# Mutating a nanobody against a MoaF-like protein

The starting design is a nanobody that lies across strands and loops of its target, a MoaF-like domain-containing protein from Amycolatopsis. Structures and binding changes alike come from computation, with nothing measured in the lab.

Target sequence: MNDFPLTGQIWRIDYGEIAFEHDYRVPGKLSFVLPTDGSTMTVDLAVTKLRDNLYLLRFEDGGYASMVAIEDLAANTVNTTMFVHHDSSMMNFTGKISRVDA

Starting design: DVQLVESGGGLVQAGGSLGLSCAASGTTISGNTMGWYRQAPGKQREMVATSLKYGFNKYADSAKGRFTISRDNAKNTVYLQMNSLKPEDTAVYYCNYFYVRTYDDEGNYWGQGTQVTVSS

The two are predicted to dock like this:
């Protein structure tokens, strides 16, 4: 398991028209609230360090979607691709990230 | 079991607006993917708008800027607001509900459809 510097923290992922709070407090997991029903979703999180301040994140919503995100901790940006399984579509979102737990 | 009931269709002049509704029963729309599709005579059913479970929306190119998908979770209802209507928007509009659970459990449900006719 690569050392992910955001482990133990809560971060806002802001794609503009929609934003999420990513809860990294449990190592190896990602939790966030689904905006469509207010429920908390917890998924396994795989992290690969690409280089200093640049991380590849991968996680899945079992059977529904797979997500790959590149988080740039120097620029505080994210580039996320979501593959929606049932219709084989790929959607891309770019955004800004910031720490929100104090 | 799952039922979807569309309403709001009708006859409207070009340039006009209509609001469609889809009331769901036997399930909740919260946390699931909902969509609007349409089928004109002699054509295949096509996606118009999709509201994904994460809150992202997709639109067909023909609908972008004119149509808006939305939800009311308290009423278990999904909407399609259609503005700047054109004769080529004439079709039967269908509500769609799709879910995937873990372990190969999925469902895909359709309403009966509501006719939208746009006159020139």
């Amino acid at each position: 398991m690569n050392d992910f510097p955001l482990t133990g923290q809560i971060w806002r992922i802001d794609y503009g028209e929609i934003a999420f709070e990513h809860d990294y407090r449990v190592p190896g997991k990602l939790s966030f609230v689904l905006p469509t029903d207010g429920s908390t979703m917890t998924v396994d999180l795989a992290v690969t360090k690409l280089r200093d301040n640049l991380y590849l994140l991968r996680f899945e919503d079992g059977g529904y979607a797979s997500m790959v995100a590149i988080e740039d901790l120097a620029a505080n940006t994210v580039n996320t691709t979501m593959f929606v399984h049932h219709d084989s579509s790929m959607m891309n979102f770019t955004g800004k990230i910031s720490r929100v737990d104090a | 079991d799952v039922q979807l009931v569309e309403s709001g269709g009708g006859l409207v002049q070009a340039g006009g607006s209509l609001g469609l509704s889809c009331a769901a029963s036997g399930t909740t729309i919260s946390g699931n993917t909902m969509g609007w599709y349409r089928q004109a005579p002699g054509k295949q059913r096509e996606m118009v708008a999709t509201s994904l479970k994460y809150g992202f929306n997709k639109y067909a190119d023909s609908a972008k800027g004119r149509f808006t998908i939305s939800r009311d979770n308290a009423k278990n209802t999904v909407y399609l607001q259609m503005n700047s209507l054109k004769p080529e928007d004439t079709a039967v509009y269908y509500c769609n509900y799709f879910y995937v659970r873990t372990y190969d459990d999925e469902g895909n449900y359709w309403g009966q459809g509501t006719q939208v006719t746009v006159s020139s």

Residues are numbered sequentially along each chain, without an antibody numbering scheme. The binder's CDR2 sets Y54 and F56 against largely hydrophobic surface, while its K53 and K58 form salt bridges with target D61 and D87. CDR1 meets target T36, D37 and Y64, and CDR3 reaches target G63, Y64 and H86. Each trial mutates the baseline, the best design so far.

## Trial 1: S30G + V100F

Binder S30 rests against target D37, and binder V100 against target G63 and Y64. Per the model, S30G + V100F probably boosts affinity, and the pair enters the baseline.

G30 only grazes the target, while F100 extends its reach to target G62. A flat ring may suit this glycine-rich surface, though either mutation could be responsible.

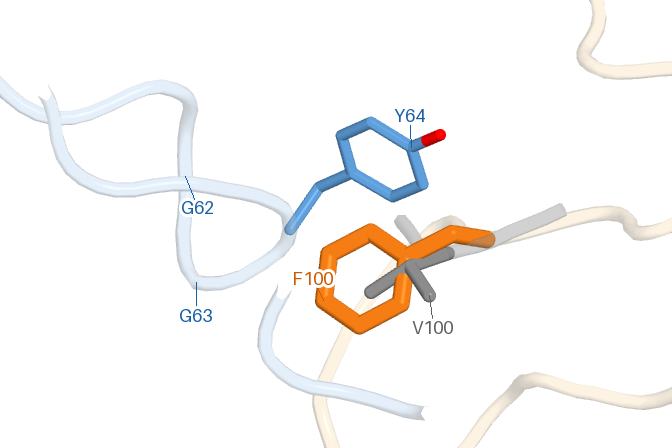
V100F beside target G62, G63 and Y64, with the old side chain gray, the new one orange and target residues blue. In every panel, a dashed line is a polar contact in that particular model; the text counts only contacts that most of the models share.

## Trial 2: T33D

Binder T33, in CDR1, hydrogen-bonds to target Y64. T33D is predicted to make a better binder and is carried forward.

D33 keeps that bond, lies against the tyrosine and adds a hydrogen bond to target H86. A short carboxylate plausibly suits these neighboring donors.

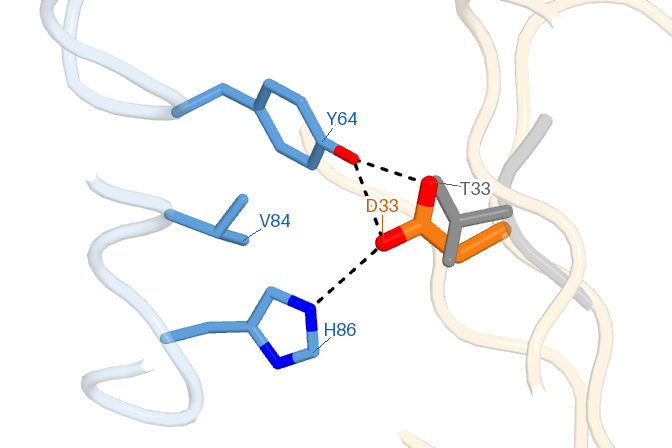
T33D with target Y64, V84 and H86.

## Trial 3: D33A + F98L

Binder D33 bonds to target Y64 and H86, and binder F98 touches both rings. The computed call on D33A + F98L is strongly unfavorable, so the baseline stands.

Alanine's methyl group cannot hydrogen-bond, and L98 retains only target H86. Both mutations loosen contact with the same patch, so their shares are unclear.

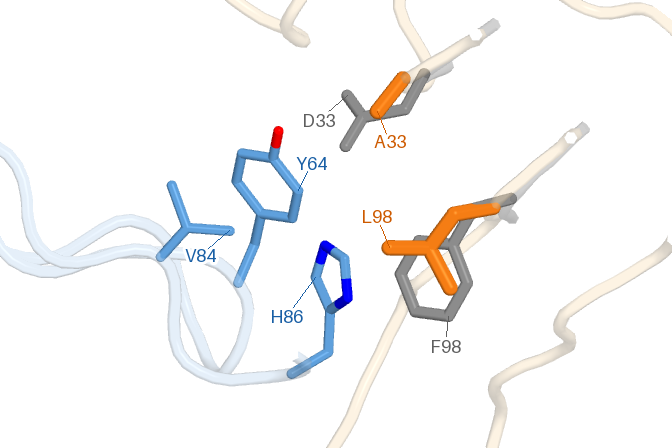
D33A + F98L with target Y64, V84 and H86.

## Trial 4: G30W + K58T

Binder G30 skims target T36 and D37. Binder K58 pairs with target D87, hydrogen-bonds to S89 and touches M91. G30W + K58T is likely a setback in the model and is dropped.

W30 leans on target D37, while T58 keeps only M91. Losing lysine's reach and charge may be costly, but the tryptophan could also disturb CDR1, where the binder's bonds to target T36 and H86 lapse.

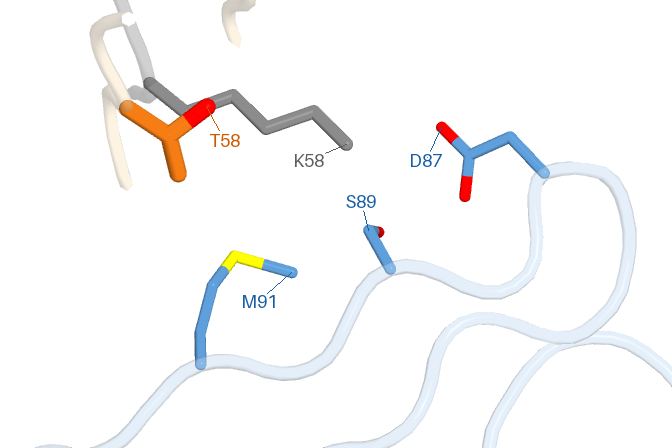
K58T with target D87, S89 and M91.

## Trial 5: G31H + K53N

Binder G31 and K53 both make backbone hydrogen bonds to target T36, and K53 also pairs with target D61. Introducing G31H + K53N is expected to lower binding, so neither is kept.

H31 gives up target T36 for M41, Y64 and a hydrogen bond to D61. Neutral N53 keeps its backbone bond but loses the salt bridge. The histidine's new contacts apparently fail to compensate.

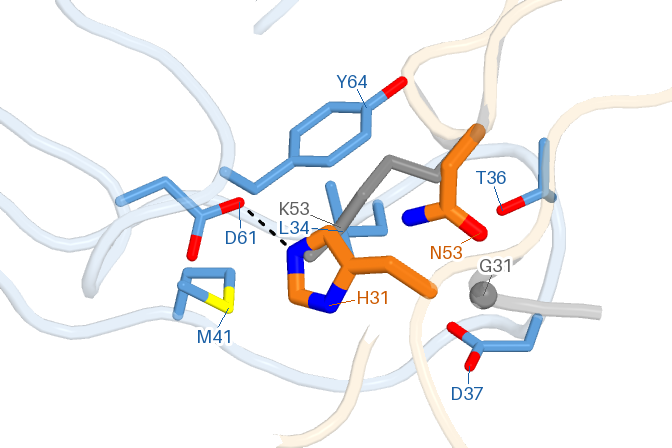
G31H + K53N with target T36, M41, D61 and Y64.

## Trial 6: D33Y + Y54H

Binder D33 bonds to target Y64 and H86. Binder Y54 sits among target L34, Y64, A65 and M82 and hydrogen-bonds to D61. With D33Y + Y54H, the binder is predicted to fall far below the baseline, which stays.

H54 preserves most of the tyrosine's contacts. Y33 reaches target V84 and D87 but forfeits the aspartate's hydrogen bonds, perhaps the costlier change.

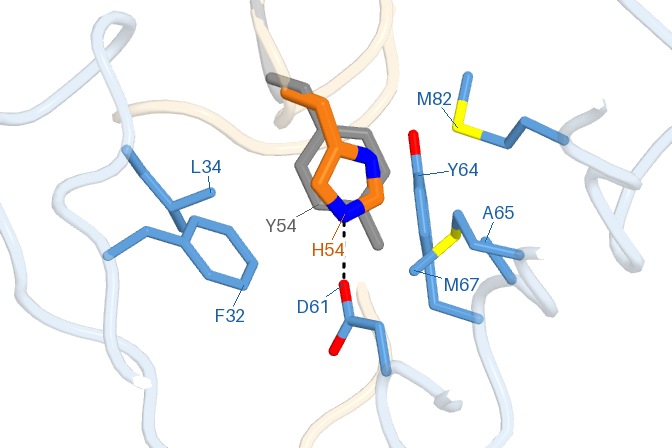
Y54H with target L34, D61, Y64, A65 and M82.

## Trial 7: D33V + Y54R

Binder D33 and Y54 both touch target Y64, and they hydrogen-bond to target H86 and D61 respectively. Per the model, D33V + Y54R probably lowers affinity sharply, and it is set aside.

V33 touches target Y64 and H86 without bonding to them. R54 brings a charge among hydrophobic target F32, L34 and M67. Either mismatch could contribute.

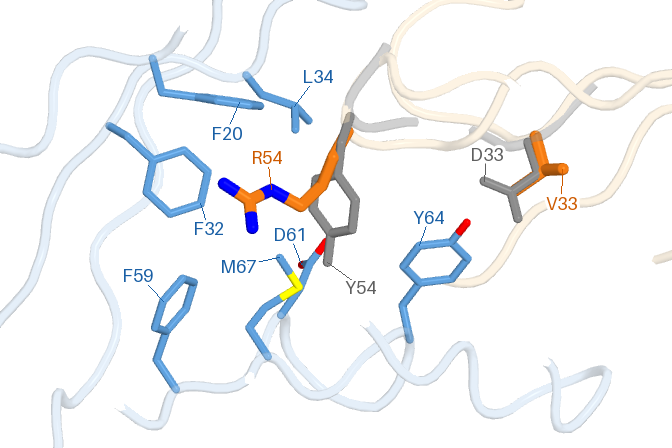
D33V + Y54R with target F32, L34, D61, Y64 and M67.

## Trial 8: G31D

Binder G31 holds target T36 through a backbone hydrogen bond. G31D is predicted to make a poorer binder, so glycine stays.

The new carboxylate lies near target D37, and binder residues 31, 53 and 71 all lose interactions with target T36. Charge repulsion and the added bulk probably unsettle this loop contact.

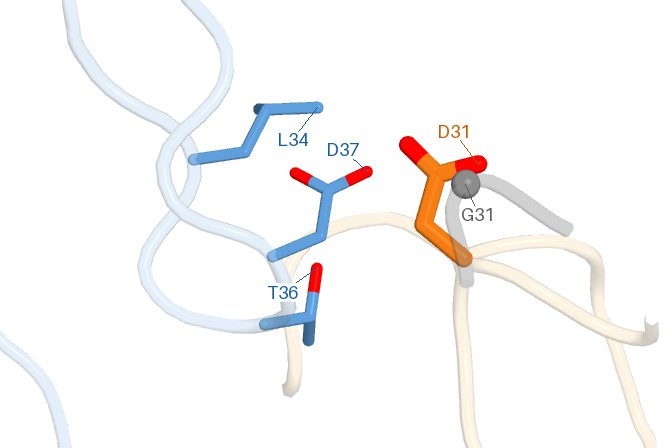
G31D with target L34, T36 and D37.

## Trial 9: Y54R + F100N

Binder Y54 hydrogen-bonds to target D61 amid hydrophobic neighbors, and binder F100 covers target G63 and Y64. The computed verdict on Y54R + F100N is unfavorable, leaving the baseline as it is.

This time R54 forms a salt bridge with target D61. However, N100 loses target G63, and binder F98 slips off target Y64. Reduced aromatic contact may outweigh the new ion pair.

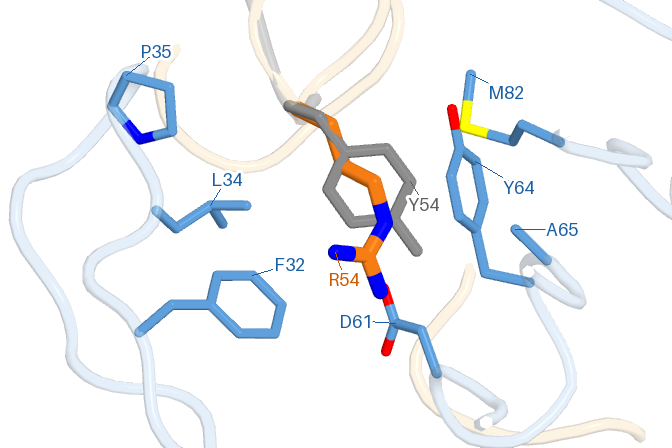
Y54R with target F32, L34, D61 and Y64.

## Trial 10: F56L

Binder F56 occupies a hydrophobic patch formed by target Y15, I18, F20, M82 and F93. F56L is likely a wash in the model and is not adopted.

Leucine retains only target I18 and F93, suggesting that a smaller nonpolar side chain suffices here.

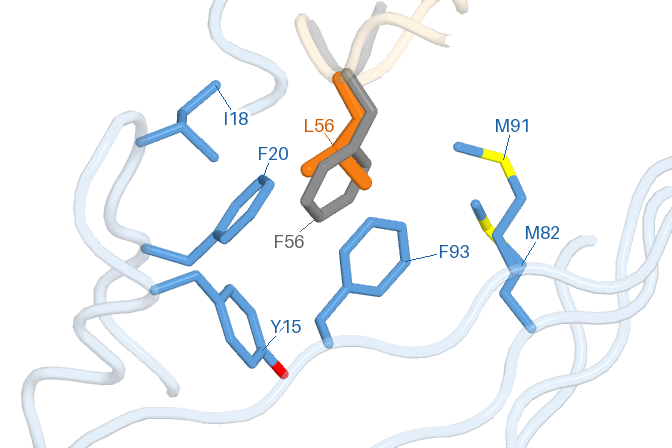
F56L with target Y15, I18, F20, M82 and F93.

## Trial 11: G55H + F98K

Binder G55 brushes target I18 and T36, and binder F98 lies against target Y64 and H86. Introducing G55H + F98K is expected to lower binding greatly, and both are discarded.

H55 settles against target I18, P35 and T36, while K98 scarcely reaches H86. The missing ring is a plausible cause, though replacing glycine could also strain CDR2.

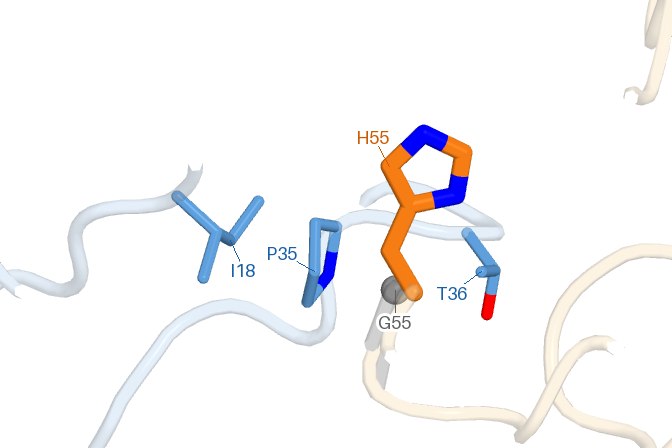
G55H with target I18, P35 and T36.

## Trial 12: Y54D

Binder Y54 touches target L34, D61, Y64, A65 and M82. With Y54D in place, the binder is predicted to roughly match the baseline, which is retained.

D54 touches only target M82. The contacts do not explain why so large a loss is tolerated, a reminder that a well-connected residue need not be essential.

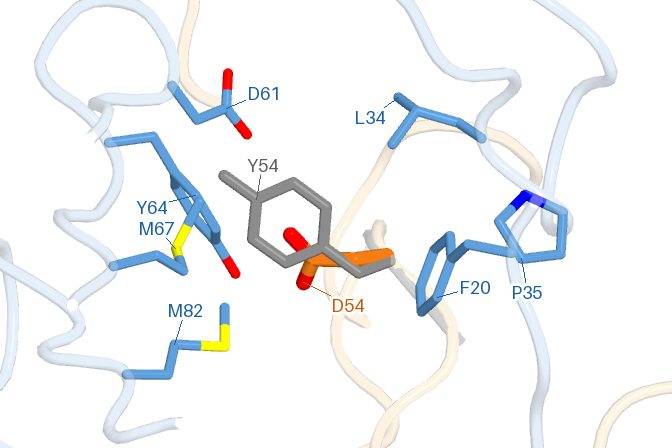
Y54D with target L34, D61, Y64 and M82.

## Trial 13: G30H + K53I

Binder G30 lies lightly by target T36 and D37, while binder K53 pairs with target D61. Per the model, G30H + K53I probably weakens affinity considerably, so the baseline holds.

H30 takes over the backbone bond to target T36 from binder G31. I53 still touches target Y64 but cannot form a salt bridge. That loss echoes trial 5, although neither trial isolates it.

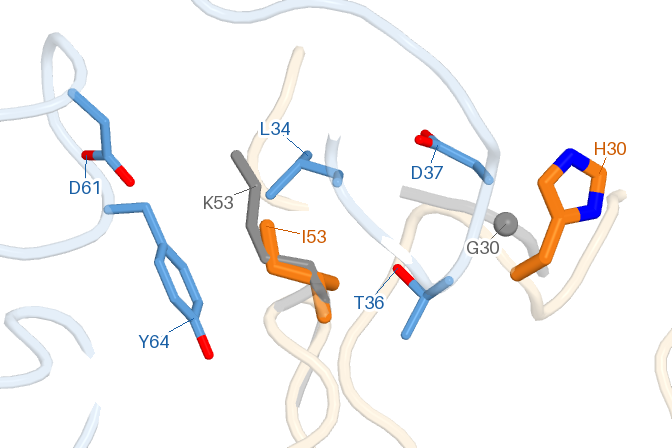
G30H + K53I with target T36, D37, D61 and Y64.

## Trial 14: D33G

Binder D33 hydrogen-bonds to target Y64 and H86. D33G is predicted to yield a poorer binder and is not kept.

Glycine hardly meets the target, and new contacts from binder L52 to target Y64 and V84 do not make up for it. This lone mutation supports the inference that the carboxylate matters.

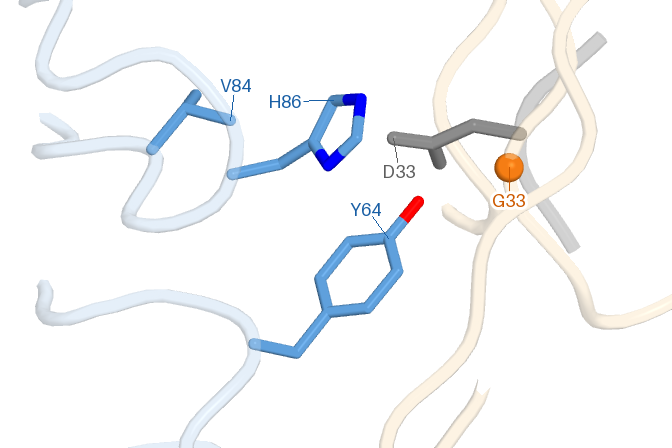
D33G with target Y64, V84 and H86.

## Trial 15: Y54F

Binder Y54 offers a hydrogen bond to target D61 and a ring to the surrounding residues. The computed call on Y54F is about neutral, so tyrosine remains.

F54 loses the bond but also touches target F32, M41 and M67. Together with Y54D, this suggests that the bond is dispensable.

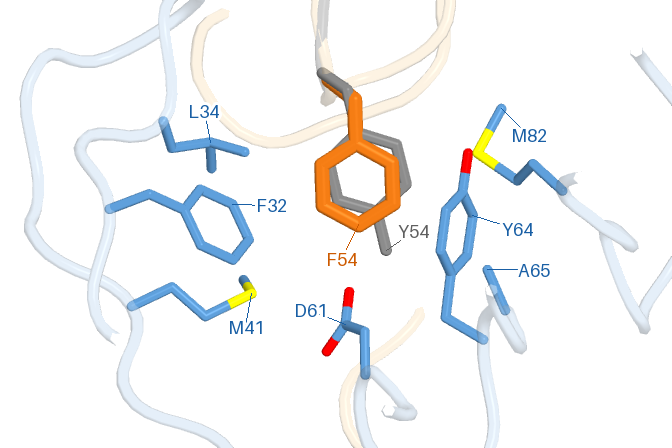
Y54F with target F32, L34, M41, D61, Y64 and M82.

## Trial 16: G31R + F98T

Binder G31 bonds to target T36, and binder F98 spans target Y64 and H86. G31R + F98T is likely a major setback in the model and is dropped.

R31 trades its backbone bond for a salt bridge with target D37 and a hydrogen bond to S39. T98 loses target Y64. As with L98 and K98, removing the ring may be costly, but a second mutation again clouds the reading.

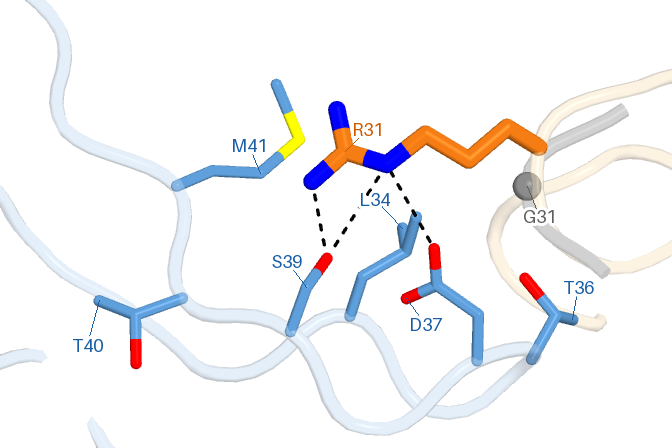
G31R with target L34, T36, D37 and S39.

## Trial 17: F56M + F98Y

Binder F56 fills the patch around target I18 and F93, and binder F98 meets target Y64 and H86. Introducing F56M + F98Y is expected to raise binding, and both join the baseline.

Flexible M56 keeps the hydrophobic contacts except target M82, and Y98 preserves the ring contacts. No new bond explains the gain, and neither mutation can be credited alone.

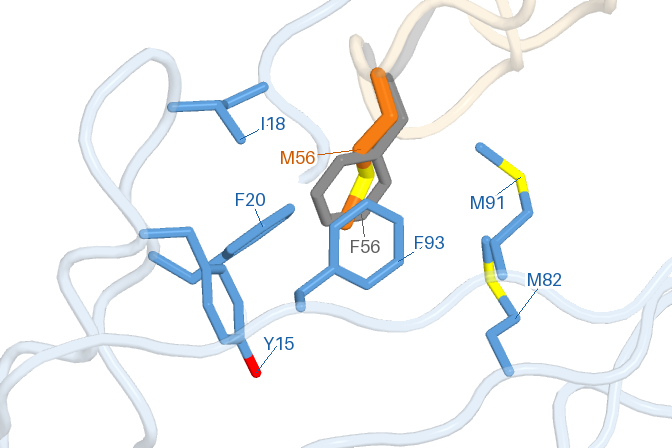
F56M with target Y15, I18, F20, M82 and F93.

## What this target wants from a binder

The best design carries S30G, T33D, F56M, F98Y and V100F. Its interface is modelled with confidence, and it is predicted to bind far better than the starting design.

Final design: DVQLVESGGGLVQAGGSLGLSCAASGTTIGGNDMGWYRQAPGKQREMVATSLKYGMNKYADSAKGRFTISRDNAKNTVYLQMNSLKPEDTAVYYCNYYYFRTYDDEGNYWGQGTQVTVSS

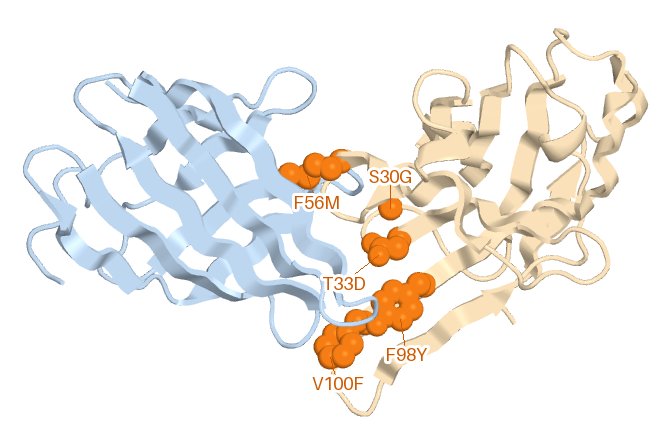
The final complex, with the target pale blue, the binder pale orange and side chains that differ from the start as orange spheres.

The predictions most clearly favor aspartate at binder position 33, beside target Y64 and H86, although only its bond to Y64 persists in the final model. They also favor glycine at binder position 31, against target T36. On evidence from paired mutations, they support aromatic rings at 98 and 100, around target Y64, and lysines at 53 and 58, facing target D61 and D87.

Binder position 56 accepts several hydrophobic side chains, and position 54 is more forgiving than its contacts suggest. The predictions advise against acidic residues near target D37 and, more tentatively, against bulk at binder positions 30, 31 and 55 or trading established rings and salt bridges for new contacts elsewhere.